The starting design is an antibody Fv that sits against the strands and an adjoining loop of its target, an ASCH domain-containing protein. All structures and outcomes described here are computed predictions, and none comes from an experiment.

Target sequence: MAEAIVSPDGKLQITRHSIVYPTMGPKSVQGALKNLSTAPVSAEIVVEFYDEPGTPLGQSTGVFKDIAPGEIRLFDLWAERLPNMYEVESHKIISLRTIA

Starting design: VH: EVQLQQSGAELVRPGASVKLSCTASGFDFTYYYIHWVKQRPEQGLEWIGRIFPYLGRLEYDPSFQGKATITADTSSNTAYLELSSLTSEDTAVYYCTRNDFVEGPYLDYWGQGTSVTVSS VL: DIQMTQSPASLSASVGETVTITCRASGNIDNELAWYQQKQGKSPQLLVYNADDLADGVPSRFSGSGSGTQYSLKINSLQPEDFGSYYCQHYYNRLPWTFGGGTKLEVK

Antibody residues are marked heavy or light and numbered sequentially along each chain. Heavy Y31, L55 and F101, one from each heavy-chain CDR, surround target L74. Heavy Y33 hydrogen-bonds to target Q30, while heavy R57 forms a salt bridge with target D76, hydrogen-bonds to S28 and lies against W78. Heavy V102 and E103 reach target R16. Light N93 rests on target Y21, and light L95 and heavy E59 meet target P22 in the loop.

## Mutant 1

Predicted binding after heavy F101W + light L95I is far worse than that of the running best, here the starting design. Heavy F101 originally fits against target Q30, G31 and L74, and light L95 against target P22. The mutant cannot be placed reliably on the target. A larger ring or an earlier side-chain branch may spoil these fits, but the two effects cannot be separated.

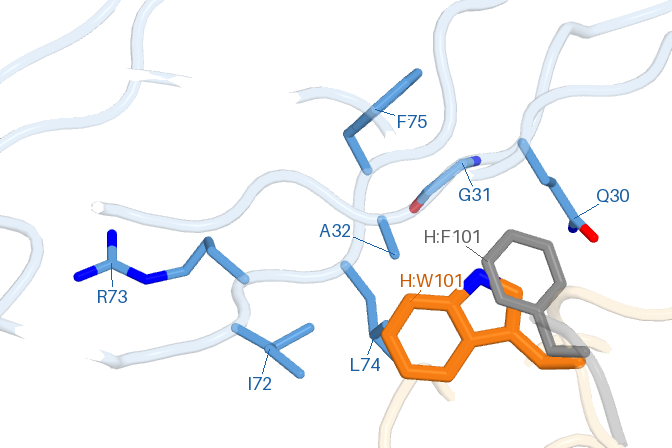
Heavy F101W is overlaid on the earlier pose near target Q30, G31 and L74, with the old side chain gray, the new one orange and target residues blue. Only one of the repeated predictions is pictured each time, with dashes for its possible hydrogen bonds; the text counts only contacts that most of the models share.

## Mutant 2

The predicted effect of heavy Y31H + light L95Y on binding is unfavorable. The swaps put a smaller, more polar ring where heavy Y31 meets target L74 and a bulky ring where light L95 meets target P22. Either could disturb a nonpolar contact, though the modelled complex is too uncertain to show how.

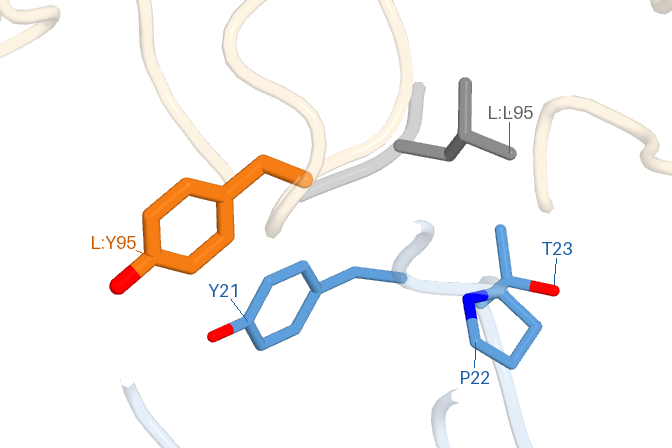
Light L95Y is overlaid on the earlier pose beside target Y21, P22 and T23.

## Mutant 3

The heavy Y31V + heavy R50W mutant is expected to bind far less tightly than the running best. Valine may be too short to replace the tyrosine against target L74, and tryptophan adds rigid bulk where heavy R50 only grazes target V20. No dependable pose emerges to test either idea.

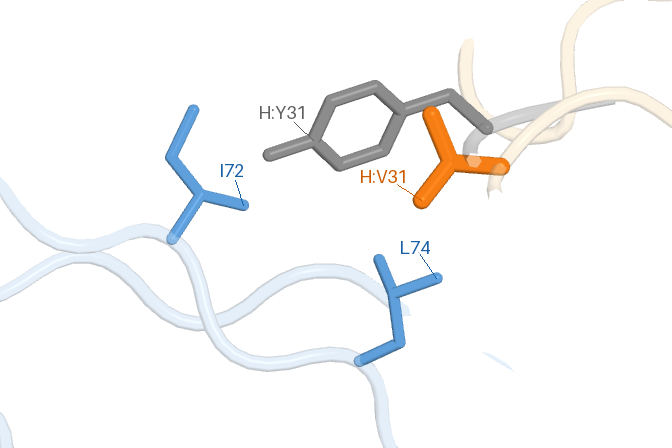
Heavy Y31V is overlaid on the earlier pose beside target I72 and L74.

## Mutant 4

Computed binding after heavy Y31R + heavy R57K is much worse than that of the running best. The first swap brings a charge to a position facing hydrophobic target L74. The second keeps its charge but loses the flat guanidinium group, which plausibly helps arginine engage target S28, D76 and W78 together. The new contacts remain unresolved.

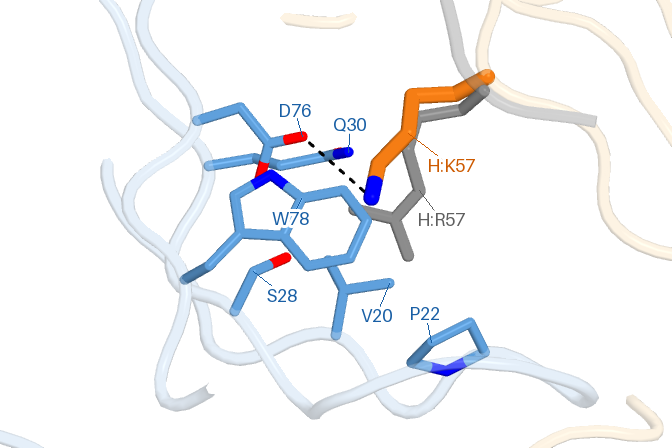
Heavy R57K is shown with target S28, Q30, D76 and W78.

## Mutant 5

For heavy F101L + heavy V102Q, the modelled effect on binding is strongly unfavorable. In the running best, these CDR-H3 neighbours cover target Q30, G31 and L74, and R16 and A32, respectively. Losing the ring and adding a polar amide may weaken that cover, but the mutant has no trustworthy placement.

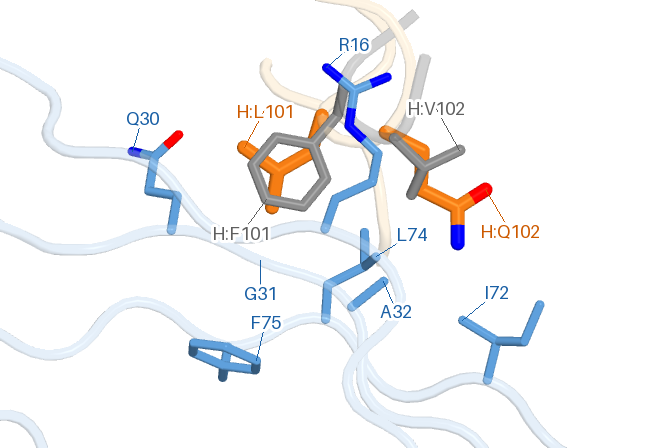
Heavy F101L + heavy V102Q appears with target R16, Q30, G31, A32 and L74.

## Mutant 6

With heavy Y31W + heavy R50L, the antibody is predicted to bind less tightly than the running best. The ring next to target L74 grows, and a positive charge at the edge of target V20 disappears. The resulting geometry is uncertain, so the contacts do not reveal which swap is costly.

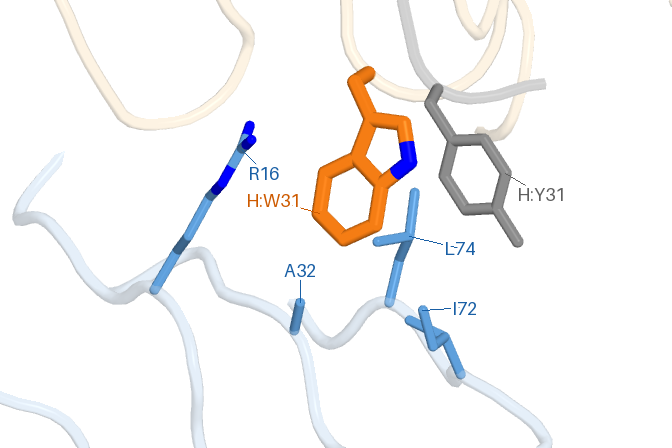
Heavy Y31W is shown with target R16, A32, I72 and L74.

## Mutant 7

Predicted binding after heavy Y31W + light P96Y falls far below that of the running best. Tryptophan again replaces the tyrosine on target L74, and again no clear pose results. Light P96 only brushes target T23, so any cost of replacing it may come from reshaping CDR-L3 or crowding its surroundings.

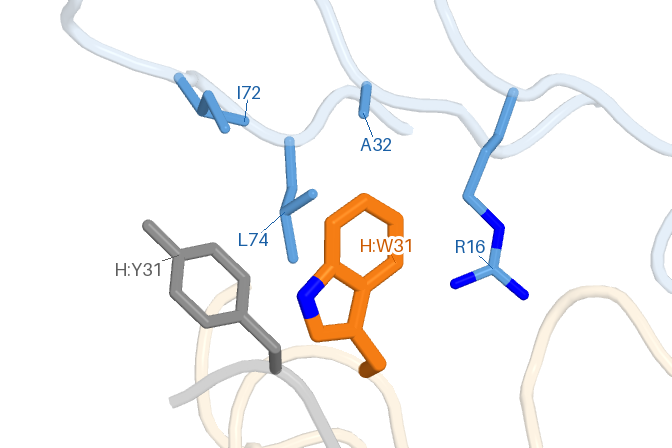
Heavy Y31W appears alongside target R16, A32, I72 and L74.

## Mutant 8

The computed effect of heavy D100N + light Y92N on binding is favorable. Neither position touches the target consistently, before or after, but the pose shifts. Heavy Y33 gains contact with target L74 and a hydrogen bond to D76, and heavy F52 settles against target D76. Meanwhile heavy F101 leaves target Q30 and G31, and heavy V102 leaves target R16. The benefit appears indirect, perhaps through the shapes of CDR-H3 and CDR-L3. Both swaps enter the running best.

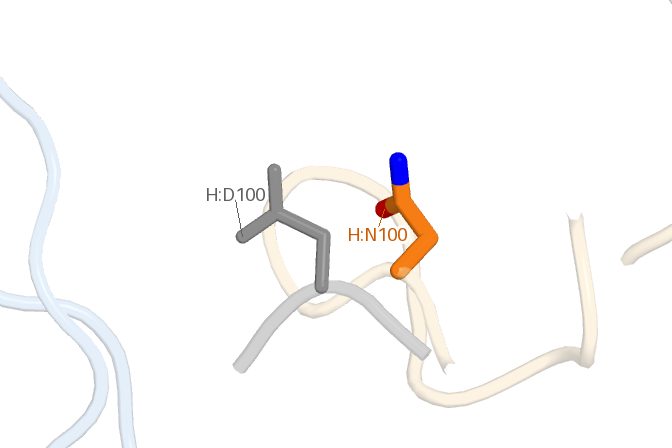
Heavy D100N is shown with the old antibody overlaid on the new pose and no target residue close enough to draw.

## Mutant 9

The heavy Y33F + heavy R57S mutant is predicted to bind much less tightly than the running best. Without its hydroxyl, heavy position 33 loses hydrogen bonds to target Q30 and D76, and it also slips off L74. At heavy position 57, serine only skims target Q30 and D76, giving up the D76 salt bridge, the hydrogen bond to the P26 backbone and the contact with W78. Heavy Y31, Y54 and L55 move onto target L74, which apparently cannot make up for the lost polar network.

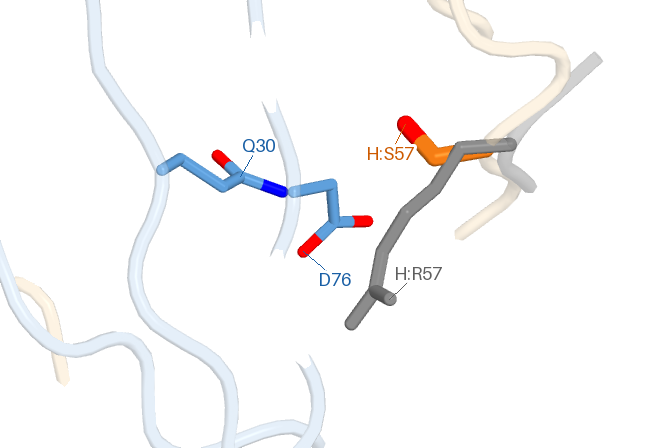
Heavy R57S is shown near target Q30 and D76, with the old antibody overlaid on the new pose.

## Mutant 10

Modelled binding after heavy R57V + light L95F is far worse than that of the running best. Valine has neither the reach nor the charge to pair with target D76. Light L95 touches target P22 and shares a backbone hydrogen bond with Y21, an arrangement that a bulkier ring might strain. These are inferences, since the mutant's position is poorly defined.

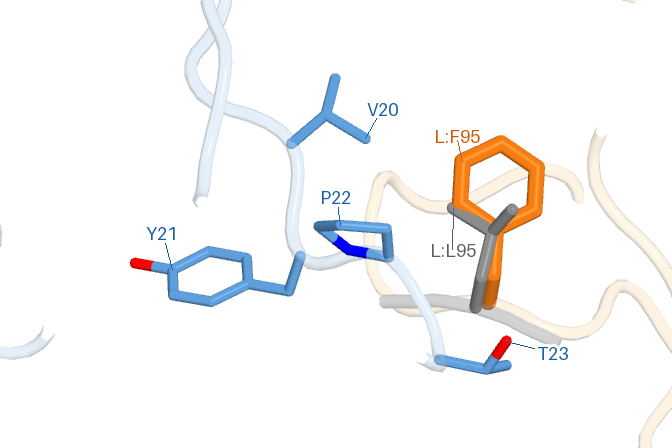
Light L95F is shown with target V20, Y21, P22 and T23.

## Mutant 11

For heavy N99D + light N31D, the predicted effect on binding is favorable. Each swap turns an amide into a negatively charged group of similar size, with no lasting target contact in either form. Elsewhere, heavy E59 gains hydrogen bonds to the backbone and side chain of target T23. A firmer hold on that loop may explain the gain, although its link to the swaps is unclear. Both are carried forward.

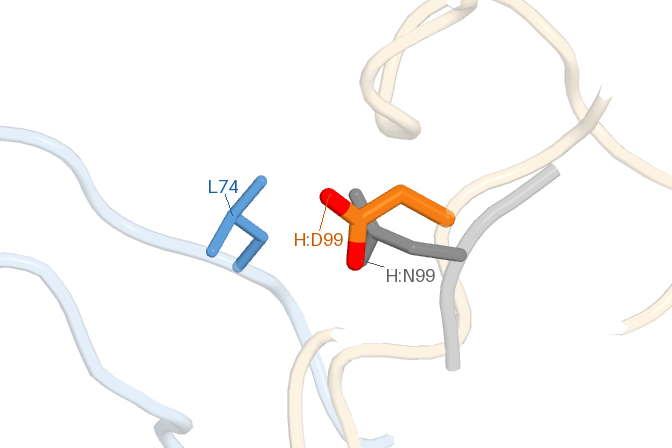
Heavy N99D is shown with target L74.

## Mutant 12

With heavy F29L + heavy F52L, the antibody is expected to bind more tightly than the running best. Heavy position 29 stays out of contact, while heavy L52 keeps the phenylalanine's contact with target L74 and releases D76. Heavy Y54 now lies against target R73 and hydrogen-bonds to the L74 backbone, and heavy L55 reaches target F64. Smaller hydrophobic side chains may let CDR-H2 seat more closely, though neither swap can be credited alone. The pair joins the running best.

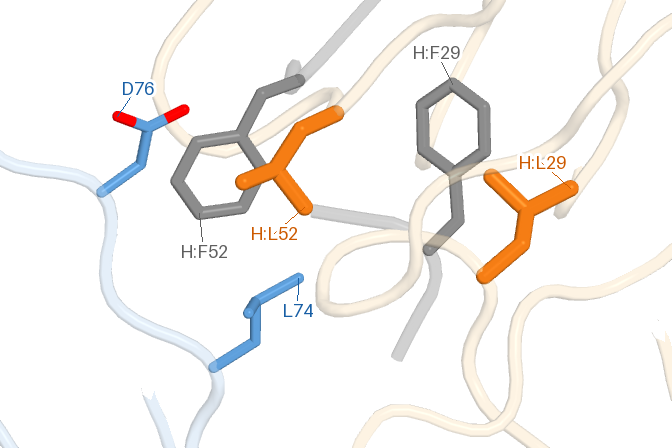
Heavy F29L + heavy F52L appears with target L74 and D76.

## Mutant 13

Predicted binding after light R94H + light P96Y is much worse than that of the running best. Beforehand, light R94 lies along target Y21 and light P96 rests on target T23; afterwards, no reliable pose is found. Light P96Y has a similar outcome in mutant 7, suggesting that the proline matters, but another swap accompanies it each time.

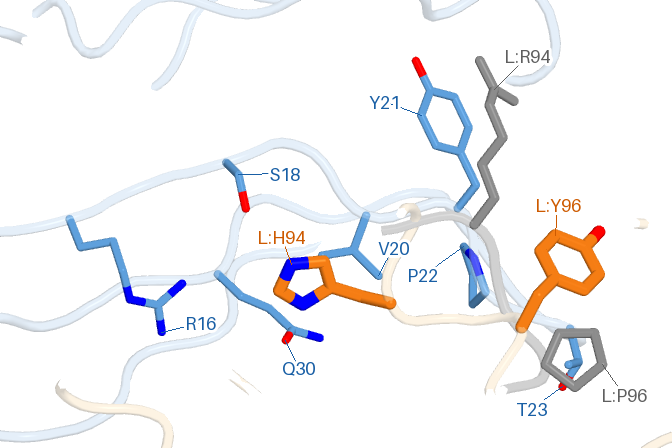
Light R94H + light P96Y is overlaid on the earlier pose near target V20, Y21, P22 and T23.

## Mutant 14

The modelled effect of heavy Y54N + light N93M on binding is strongly unfavorable. Heavy N54 touches target L74 but lacks the tyrosine's hydrogen bond to that backbone and its contact with R73. Light M93 keeps a main-chain bond to target Y21 and still touches I19 and V20, but it loses the hydrogen bond to the I19 backbone and the packing against Y21. Heavy Y33 also trades target L74 and D76 for Q30. Nonpolar contact seems a poor substitute for bonds to the target's backbone.

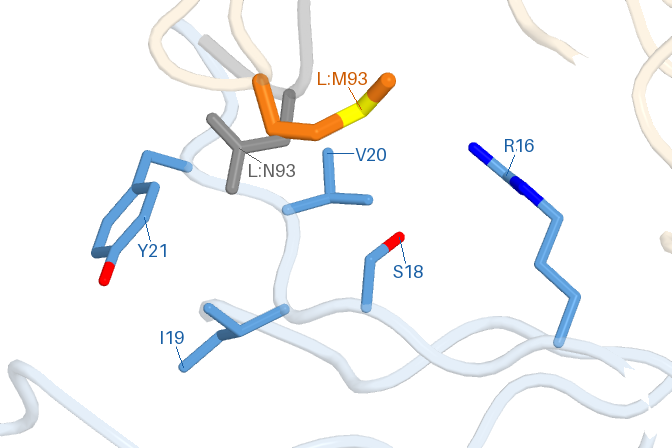
Light N93M is shown with target I19, V20 and Y21.

## Mutant 15

The heavy L58G + light N93P mutant is computed to bind far less tightly than the running best. Light P93 retains the contacts with target Y21 but loses those with I19 and V20, including the hydrogen bond to the I19 backbone. Heavy position 58 has no stable contact either way, although glycine could loosen CDR-H2. Heavy Y33 again lets go of target L74 and D76.

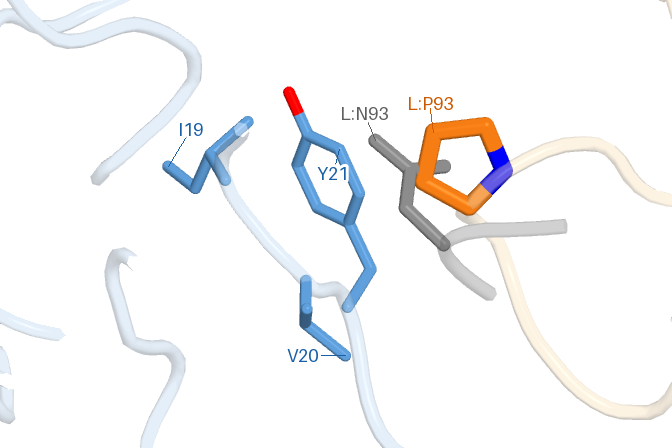
Light N93P is shown beside target I19, V20 and Y21.

## Mutant 16

Expected binding after heavy F101G + heavy P105K is worse than that of the running best. Glycine removes a ring that now spans target A32, I72, R73 and L74, leaving only glancing contact. Lysine places a positive charge close to target R16, which the proline merely brushes. Lost packing and charge repulsion probably both contribute, despite a new hydrogen bond between heavy R50 and target Q30.

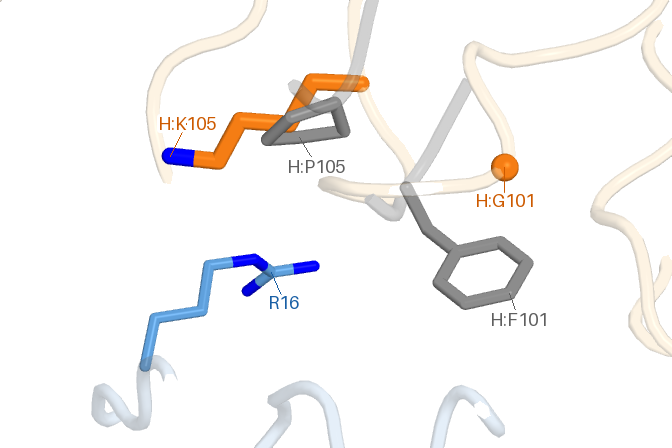
Heavy F101G + heavy P105K is shown near target R16, with the old antibody overlaid on the new pose.

## Mutant 17

For heavy L58T + light N93D, the predicted effect on binding is strongly unfavorable. Light D93 stays against target V20 and Y21 but loses I19. Aspartate resembles asparagine in shape, yet its charged side chain cannot donate a hydrogen bond, which may be what the target's I19 backbone requires. Heavy T58, like the leucine, makes no steady contact, but neighbouring heavy E59 loses its bonds to target T23, so both swaps remain suspect.

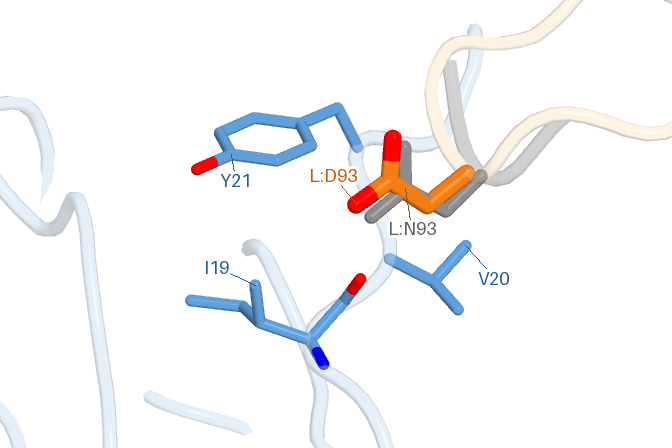
Light N93D is shown with target I19, V20 and Y21.

## Mutant 18

With heavy Y33L + heavy F101G, the antibody is predicted to bind less tightly than the running best. Heavy L33 still touches target L74 but has no hydroxyl to offer D76. Heavy G101 keeps its backbone hydrogen bond to target R16 while leaving the ring's site on A32, I72, R73 and L74 vacant. Each replacement seems to do only part of the original residue's job.

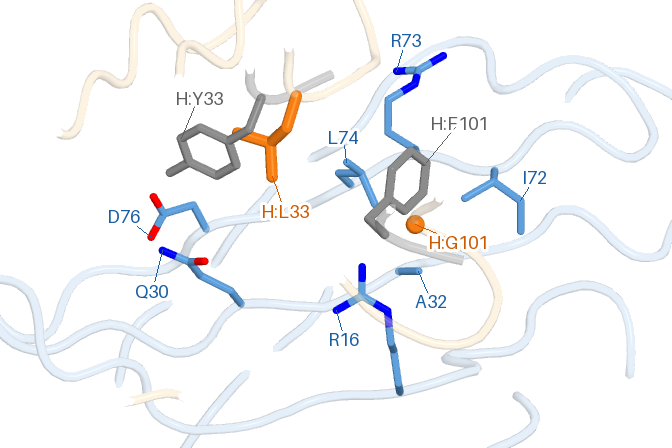
Heavy Y33L + heavy F101G appears with target R16, A32, I72, R73, L74 and D76.

## The resulting design

The best design overall is mutant 12, whose predicted binding is far better than that of the start and whose interface is modelled with confidence. It carries heavy F29L + F52L + N99D + D100N and light N31D + Y92N.

Final sequence: VH: EVQLQQSGAELVRPGASVKLSCTASGFDLTYYYIHWVKQRPEQGLEWIGRILPYLGRLEYDPSFQGKATITADTSSNTAYLELSSLTSEDTAVYYCTRDNFVEGPYLDYWGQGTSVTVSS VL: DIQMTQSPASLSASVGETVTITCRASGNIDDELAWYQQKQGKSPQLLVYNADDLADGVPSRFSGSGSGTQYSLKINSLQPEDFGSYYCQHYNNRLPWTFGGGTKLEVK

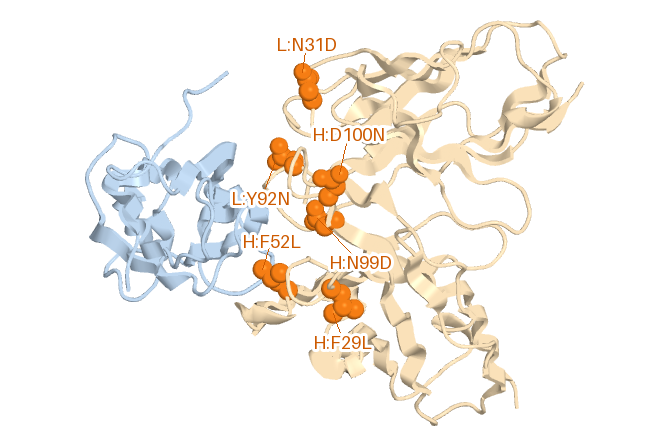
The whole final complex is shown with the target pale blue, the antibody pale orange and the side chains that differ from the start as orange spheres.

The predictions favor keeping the main contact residues and adjusting their surroundings: among the retained swaps, only heavy F52L touches the target steadily. Because all swaps come in pairs, preferences at single positions are inferences.

On the target strand from I72 to W78, the favored antibody combines hydrophobic cover with well-placed hydrogen bonds. Heavy F101 supplies a ring over target I72 to L74, heavy Y31 meets target R73, and heavy L52 and L55 provide compact nonpolar surfaces. Heavy Y33 and Y54 both pack and hydrogen-bond, bonding to target D76 and the L74 backbone, respectively. Heavy R57 offers a long donor side chain that, in the final pose, reaches the backbone of target D76 and lies against W78.

Along target I19 to T23, the predictions favor a small amide at light N93, the existing shapes of light R94, L95 and P96, and a hydrogen-bond acceptor at heavy E59. They disfavor enlarging these CDR-L3 residues, removing the polar groups that engage target D76 or the I19 backbone, resizing the ring of heavy F101, and placing a positive charge beside target R16.